# Designing a minibinder against Rozella allomycis hap3

The target is the transcriptional activator hap3 from Rozella allomycis.

Target sequence: MDNQQHNTAESFEGFKENDRLLPIANVGRIMKSILPANAKIAKDAKESMQECVSEFICFITSEASDRCLAEKRKTMNAEDILVAMEALGFDNYVEILRKYMQKYKIASTAITNNTTPTDE

Starting binder: RSELAREIARALREIVEQGGGSPKERRDRIIAAMFAPFIAVLKRNNPGLSDEEVERIRERFFDFFRGVQ

Predicted complex (target, then binder):
Amino acid sequence: MDNQQHNTAESFEGFKENDRLLPIANVGRIMKSILPANAKIAKDAKESMQECVSEFICFITSEASDRCLAEKRKTMNAEDILVAMEALGFDNYVEILRKYMQKYKIASTAITNNTTPTDE
Amino acid sequence: RSELAREIARALREIVEQGGGSPKERRDRIIAAMFAPFIAVLKRNNPGLSDEEVERIRERFFDFFRGVQ
Repeated sequence: MDNQQHNTAESFEGFKENDRLLPIANVGRIMKSILPANAKIAKDAKESMQECVSEFICFITSEASDRCLAEKRKTMNAEDILVAMEALGFDNYVEILRKYMQKYKIASTAITNNTTPTDE
Repeated sequence: RSELAREIARALREIVEQGGGSPKERRDRIIAAMFAPFIAVLKRNNPGLSDEEVERIRERFFDFFRGVQ
């Protein structure tokens, strides 16, 4: 049975295993940019950070879904995500993400806006 | 999924269900709840970090997630 062959591919699951799909190496890189040099970043700390980010994204998505359902809409779109983030106080992210979405013409998709867009 | 992930999800839901505060106060509570289990893991894995160093790490994560420009 080949568990490694079925690693965390981006679109294999439910509402968004894509959130878990930040590669652990990328998590480590982000953590090193924030953590002081003397902090050891053990594997379980990286995995904990992956889970924190994943749960945060799921939380945002759930809030957007609840708002969508309250408006009696069946399909959640990227704007619903941005509205939920703004309501939760993440308006600094909303401004940046909104500009990014306009630049790339992100169509309404019932999806994850992964919180780590590639700059440049 | 994991026990840690479920703790985070519960804490985040409780913040929203209890409500209260301005959006920025809610954001700060969400960030704190989101990273509290991670900070606990970090402290266990780095017993040499002082409480002051841990607090500075927490503040750096706060700045990062508040959208430091």

All structures and outcomes here are computed, and none has been confirmed by experiment.

## The amino terminus and the start of helix 2

We begin with p.Ser2Lys + p.Arg27Trp. Binder Ser2 hydrogen-bonds to target Glu51, while Arg27 lies against target Gly89 and Phe90. With these substitutions in place, predicted binding is weaker than for the parent sequence, the best design so far. The mutant cannot be placed reliably on the target, so we cannot tell which larger side chain is responsible.

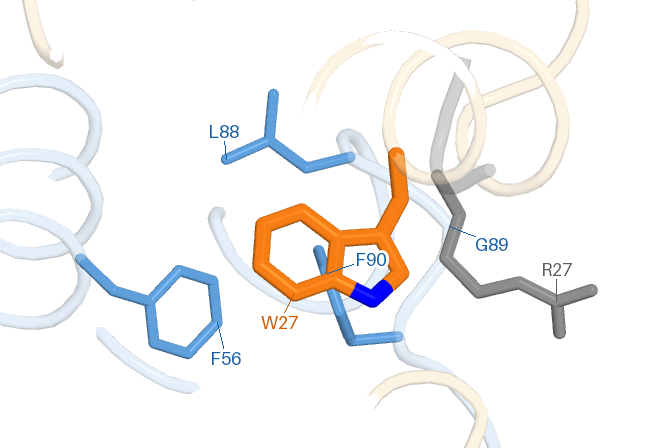
Binder p.Arg27Trp overlaid on the parent pose near target Leu88, Gly89 and Phe90, with the old side chain gray, the new one orange and target residues blue. Only one of the repeated predictions is pictured each time, with dashes for its possible hydrogen bonds; a bond that most other predictions lack is treated as absent in the text.

In p.Pro23Phe + p.Ile31Pro, the original Pro23 grazes target Ala87, Leu88 and Gly89, and Ile31 rests on target Phe90. This binder should bind much less avidly than the parent sequence. No dependable pose emerges. Proline lacks the amide hydrogen a helix needs, so Pro31 may distort helix 2, though Phe23 could contribute.

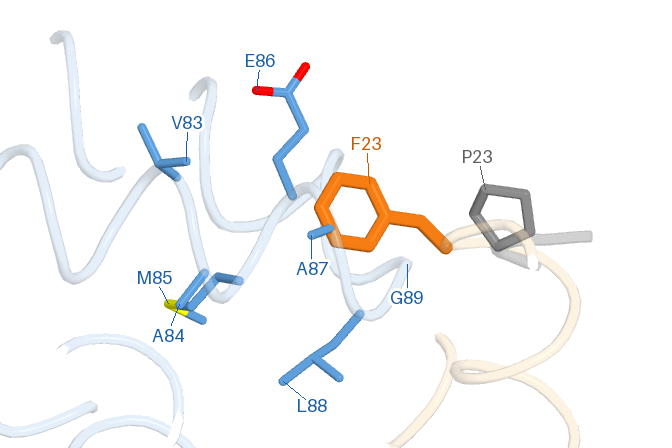
Binder p.Pro23Phe overlaid on the parent pose beside target Ala87, Leu88 and Gly89.

Next is p.Arg1Asp + p.Ala9Ile. Binder Arg1 has no consistent partner, and Ala9 only brushes target Glu55. Swapped into the parent sequence, the pair is predicted to impair binding. The pose is uncertain, but an aspartate near target Glu51 and Glu55 could be repelled, or isoleucine could crowd the space.

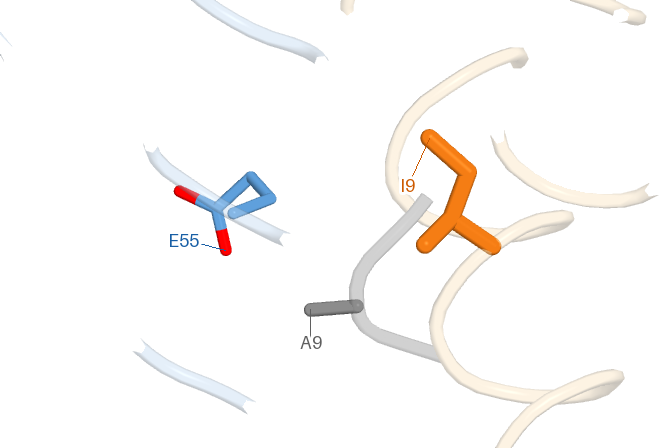
Binder p.Ala9Ile overlaid on the parent pose next to target Glu55.

## Around the helical faces

In p.Leu49Met + p.Phe65Val, the binder's loop residue Leu49 starts out skimming target Asn38, and the Phe65 backbone hydrogen-bonds to target Tyr93. The result is likely on par with the parent sequence. Met49 finds no regular partner, while Val65 keeps the hydrogen bond and leans on Tyr93. A smaller hydrophobic residue seems tolerable here.

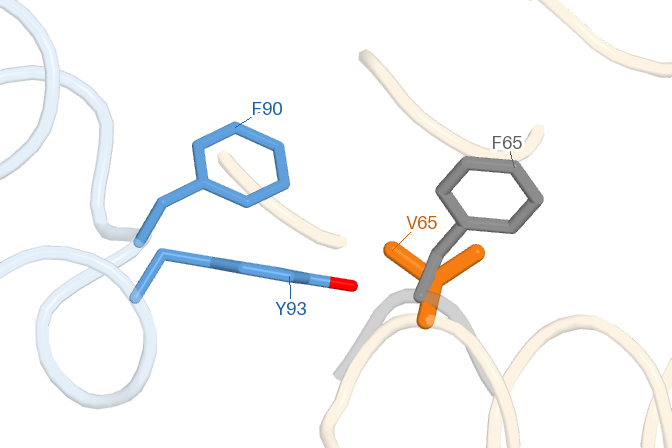
Binder p.Phe65Val with target Phe90 and Tyr93.

The mutant p.Ile30Tyr + p.Leu42Pro alters Ile30, which nestles among target Phe59, Leu88 and Phe90, and Leu42, which lightly touches target Leu35 and Lys40. Computed binding is far weaker than for the parent sequence, and the pose is unresolved. Tyrosine may be too large and polar for that hydrophobic pocket, and proline may disrupt helix 2.

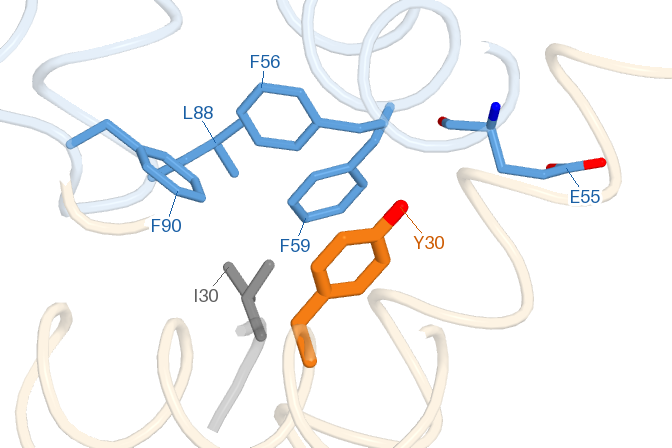
Binder p.Ile30Tyr among target Phe56, Phe59, Leu88 and Phe90.

With p.Leu4Lys + p.Phe35Arg, we replace the binder residues lying against target Ser48 and Met49, respectively. This mutant should bind much less avidly than the parent sequence. It has no trustworthy pose. Both substitutions put charge where a hydrophobic side chain sat, and burying arginine beside Met49 would plausibly be costly.

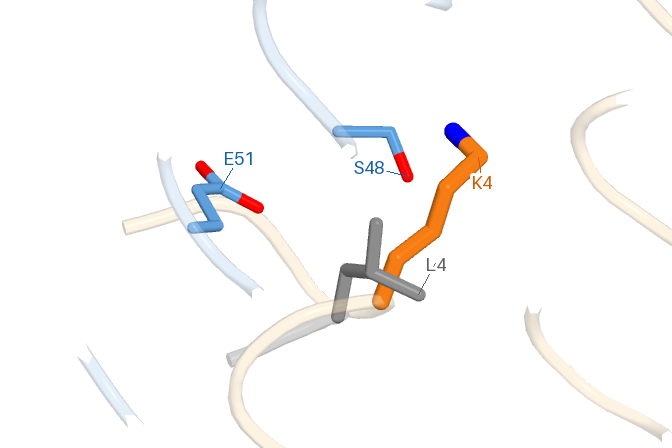
Binder p.Leu4Lys overlaid on the parent pose near target Ser48 and Glu51.

In p.Arg1Ala + p.Leu12Pro, the unengaged Arg1 changes along with Leu12, which contacts target Phe59. The pair is not expected to alter binding appreciably. Ala1 brushes target Glu51 and Pro12 still meets Phe59. Binder Met34, Phe35 and Phe38 gain contacts while Val16 and Ile30 lose some, which may balance out, though such tolerance of a helical proline is surprising.

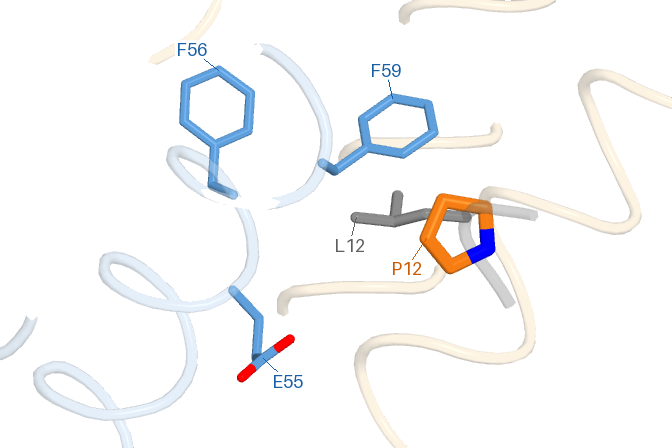
Binder p.Leu12Pro beside target Glu55, Phe56 and Phe59.

The pair p.Arg26His + p.Arg66Phe removes an arginine that skims target Ala87 and Leu88 and another whose backbone hydrogen-bonds to target Asn92. It is likely to bind about as well as the parent sequence. His26 stays peripheral, and Phe66 settles against target Phe56, Phe90 and Tyr93. That aromatic packing may be offset by the loss of backbone hydrogen bonds to target Asn92 and Tyr93.

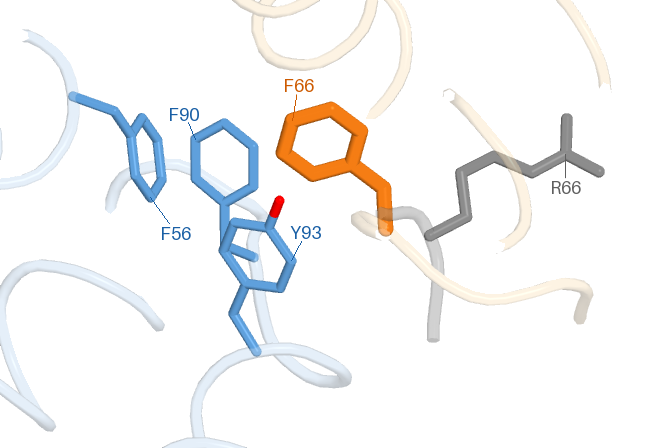
Binder p.Arg66Phe with target Phe56, Phe90 and Tyr93.

In p.Ala5Gly + p.Arg27Glu, the outgoing Ala5 sits against target Glu55, and Arg27 against target Gly89 and Phe90. Predicted binding is weaker than for the parent sequence, with no well-defined pose. Glycine may loosen helix 1, and glutamate may suit the nearby backbone carbonyls poorly. Both mutants that replace Arg27 fare worse, although neither isolates it.

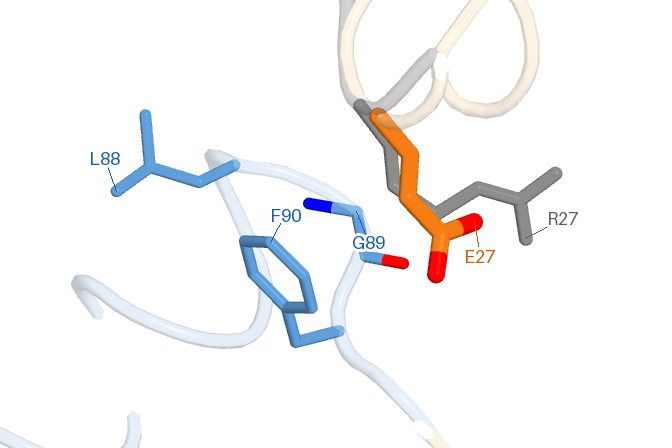
Binder p.Arg27Glu near target Leu88, Gly89 and Phe90.

Now consider p.Leu42Val + p.Arg60Asn. Binder Leu42 makes glancing contact with target Leu35 and Lys40, while Arg60 lies on target Ile34 and hydrogen-bonds to its backbone. This binder should bind far more avidly than the parent sequence, and it becomes the new parent. Val42 sits firmly on Leu35, and Asn60 preserves both interactions with Ile34. Elsewhere, binder Arg1 and Arg44 form salt bridges with target Glu55 and Asp44, and Arg26 hydrogen-bonds to the target Ala87 backbone, although some phenylalanine contacts lapse. The shorter side chains may let the binder seat better, but neither can be credited alone.

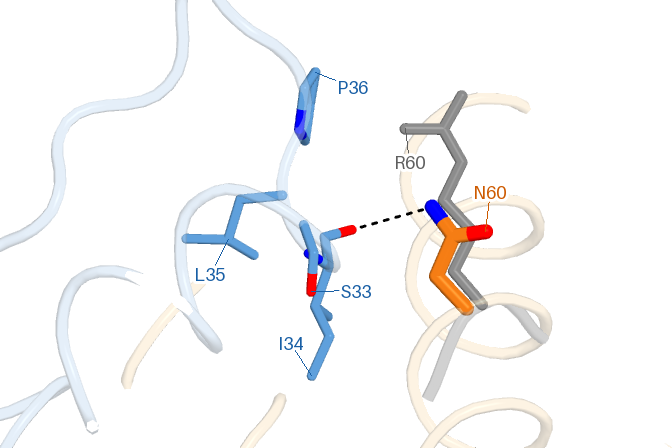
Binder p.Arg60Asn beside target Ser33, Ile34, Leu35 and Pro36.

The mutant p.Leu12Met + p.Arg26Lys changes Leu12, on target Phe59, and Arg26, now bonded to the target Ala87 backbone. Swapped into the parent sequence, the pair boosts predicted binding and is carried forward. Met12 spans target Glu55 and Phe59, whereas Lys26 gives up the hydrogen bond and only grazes target Leu88. Methionine's flexible reach is a plausible explanation, though it is not tested alone.

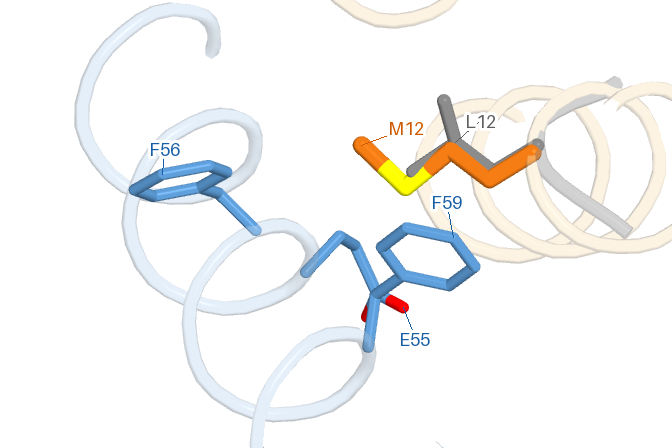
Binder p.Leu12Met against target Glu55, Phe56 and Phe59.

In p.Ser2Arg + p.Val41Tyr, we replace Ser2, hydrogen-bonded to target Glu51, and Val41, which covers target Asp44 and Ala45. This is likely a much poorer binder than the parent sequence. Tyr41 extends to target Ser48, but Arg2 leaves Glu51 to brush target Glu17 and Asn18, and the binder's Arg1 salt bridge disappears. Lost anchoring of the amino terminus may outweigh the added packing, consistent with the earlier Lys2 mutant.

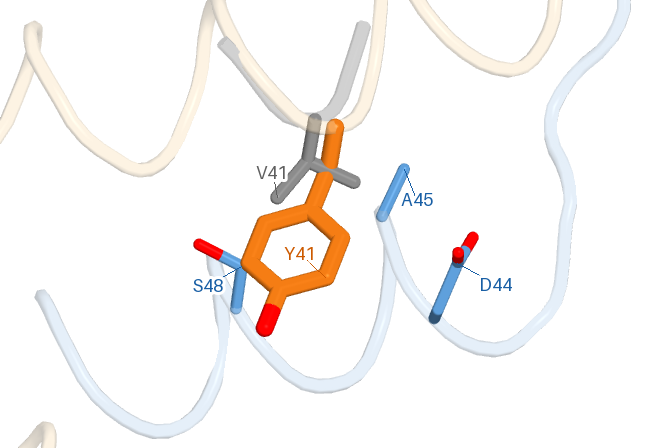
Binder p.Val41Tyr with target Asp44, Ala45 and Ser48.

## Helix 3 and its neighbors

The pair p.Pro23Val + p.Phe64Arg involves Pro23, at the fringe of target Glu86 to Gly89, and Phe64, which contacts target Ile30 and Ile34 and bonds through its backbone to target Tyr93. Modelled binding is far weaker than for the parent sequence. Val23 remains marginal. Arg64 keeps Ile34 and the hydrogen bond but loses target Ile30, suggesting this patch prefers a hydrophobic ring. Losing Pro23 could matter too, as both mutants replacing it fare badly.

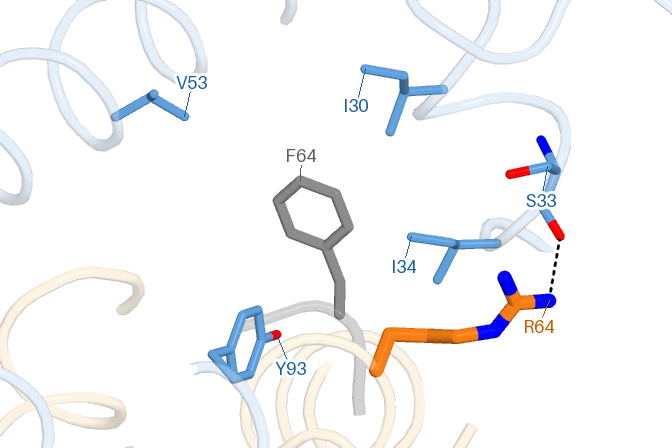
Binder p.Phe64Arg near target Ile30, Ile34 and Tyr93.

In p.Ile57Phe + p.Phe65Tyr, the original Ile57 lies on target Leu35 and Pro36, and Phe65 now sits among target Met49, Cys52, Val53 and Phe56. The mutant should bind much less avidly than the parent sequence, and its pose is unreliable. Since valine was tolerated at 65 in an earlier parent, the trouble may be a buried hydroxyl, or else the extra bulk at 57.

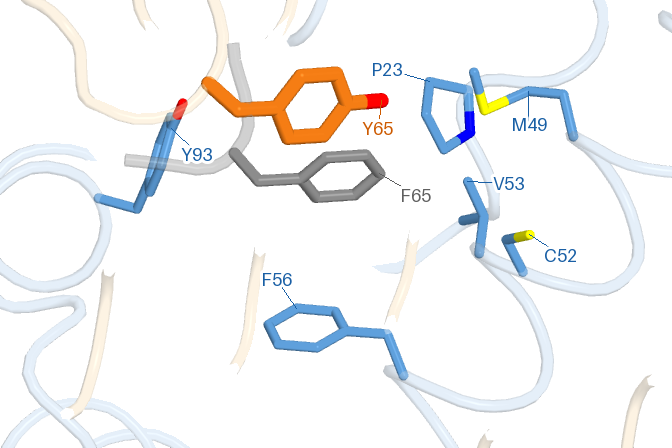
Binder p.Phe65Tyr among target Met49, Cys52, Val53 and Phe56.

With p.Arg1Ala + p.Phe61Leu, we replace Arg1, now paired with target Glu55, and Phe61, which spans target Ile34 and Met49. The change is predicted to impair binding severely. Ala1 cannot make the salt bridge, binder Ser2 loses target Glu51, and Leu61 reaches only Ile34. Ala1 appeared in a neutral mutant before that bridge formed, so either substitution could matter here.

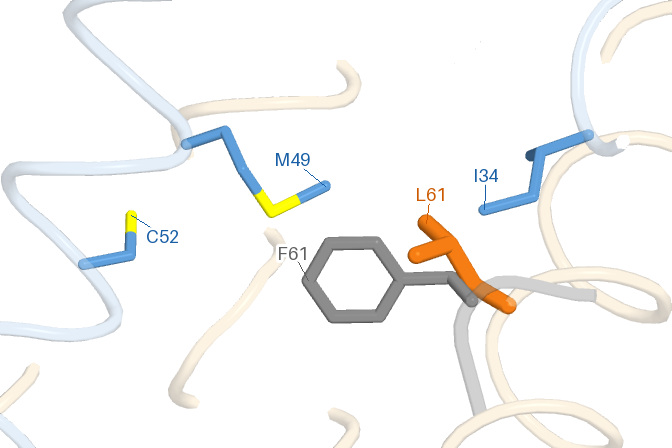
Binder p.Phe61Leu with target Ile34, Met49 and Cys52.

The mutant p.Asn45Val + p.Phe61Glu changes the same phenylalanine together with Asn45, which touches target Ala42 and hydrogen-bonds to target Asp44. It is likely a far poorer binder than the parent sequence. Val45 keeps only Ala42, Glu61 has no lasting contact, and the binder's backbone bonds to target Asn92 and Tyr93 vanish. Both replacements of Phe61 lose Met49, which suggests that this site needs a large hydrophobic side chain.

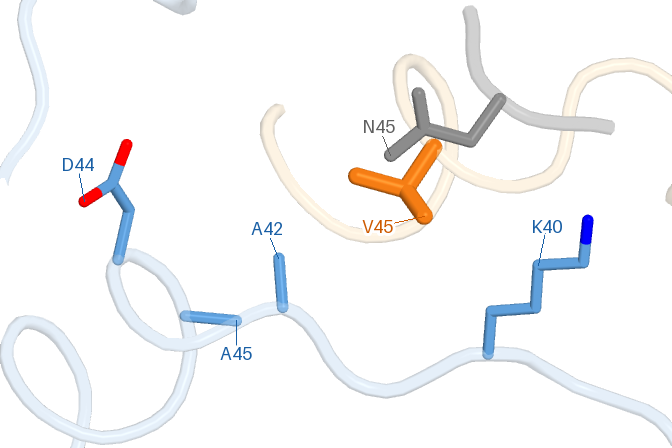
Binder p.Asn45Val near target Lys40, Ala42 and Asp44.

## Helix 1 and the edges of the interface

In p.Leu4Met + p.Val68Glu, the outgoing Leu4 by now only skims target Ser48 and Glu51, and Val68 brushes target Asn92. With both substitutions in place, predicted binding is stronger than for the parent sequence, and this mutant takes its place. Met4 lies properly against Ser48, while Glu68 remains at the rim. Methionine may supply reach without the charge of the earlier lysine, though glutamate may also suit the exposed tail.

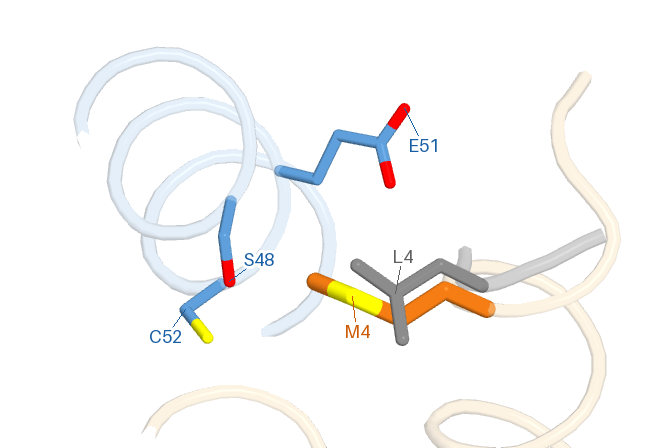
Binder p.Leu4Met beside target Ser48, Glu51 and Cys52.

The pair p.Val16Trp + p.Arg44Lys alters Val16, against target Phe59 and Glu63, and Arg44, salt-bridged to target Asp44. This binder should bind less avidly than the parent sequence. Lys44 keeps the bridge, and Trp16 trades Glu63 for target Ala87 and Leu88. Binder Arg27 loses its backbone bond to Leu88 and binder Ile30 loses target Phe90, so the indole may be displacing helix 2, despite new polar contacts nearby.

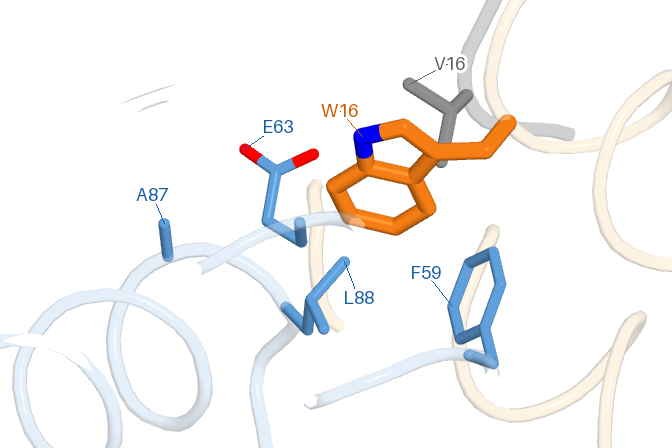
Binder p.Val16Trp with target Phe59, Glu63, Ala87 and Leu88.

## What hap3 wants from a binder

The best design carries p.Leu4Met + p.Leu12Met + p.Arg26Lys + p.Leu42Val + p.Arg60Asn + p.Val68Glu. It is predicted to bind far better than the starting binder, with a confidently modelled interface.

Final binder: RSEMAREIARAMREIVEQGGGSPKEKRDRIIAAMFAPFIAVVKRNNPGLSDEEVERIRENFFDFFRGEQ

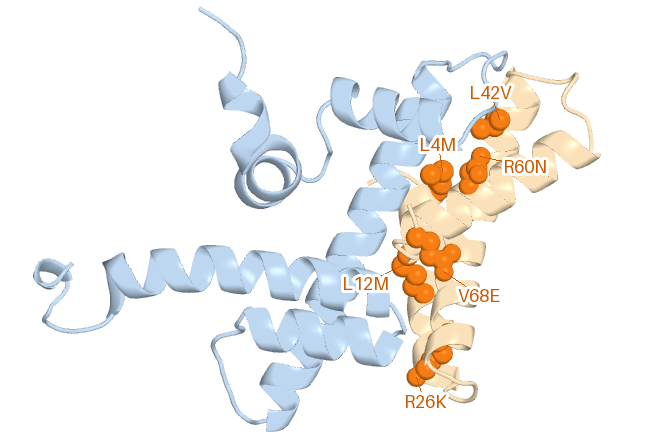
The final complex, with the target pale blue, the binder pale orange and the side chains that differ from the start as orange spheres.

The predictions favor a closely fitted hydrophobic core. Binder Met12, Val16, Ile30 and Ile31 cover the target surface formed by Phe59, Leu88 and Phe90, and binder Met34 meets target Cys52 and Phe56. Binder Phe38, Phe61, Phe64 and Phe65 engage the target patch running from Ile30 and Ile34 to Met49 and Val53. Compact aliphatic residues at binder positions 41, 42 and 57 suit target Ala45, Leu35 and Pro36, and methionine at 4 reaches target Ser48.

Around that core, they favor polar partners for the target's acids: binder Arg1 for Glu55, Ser2 for Glu51, and Arg44 and Asn45 for Asp44. Binder Asn60 and Arg27 bond to the target backbone at Ile34 and Leu88, and the end of helix 3 bonds to target Asn92 and Tyr93.

They disfavor charge at binder positions 35, 61 and 64, long basic residues at 2, proline at 31 or 42, and bulky aromatics at 16, 27, 30, 41 or 57. Because every substitution was tested with a partner, these preferences are inferences, but the predicted gains all come from modest changes that leave the core phenylalanines in place.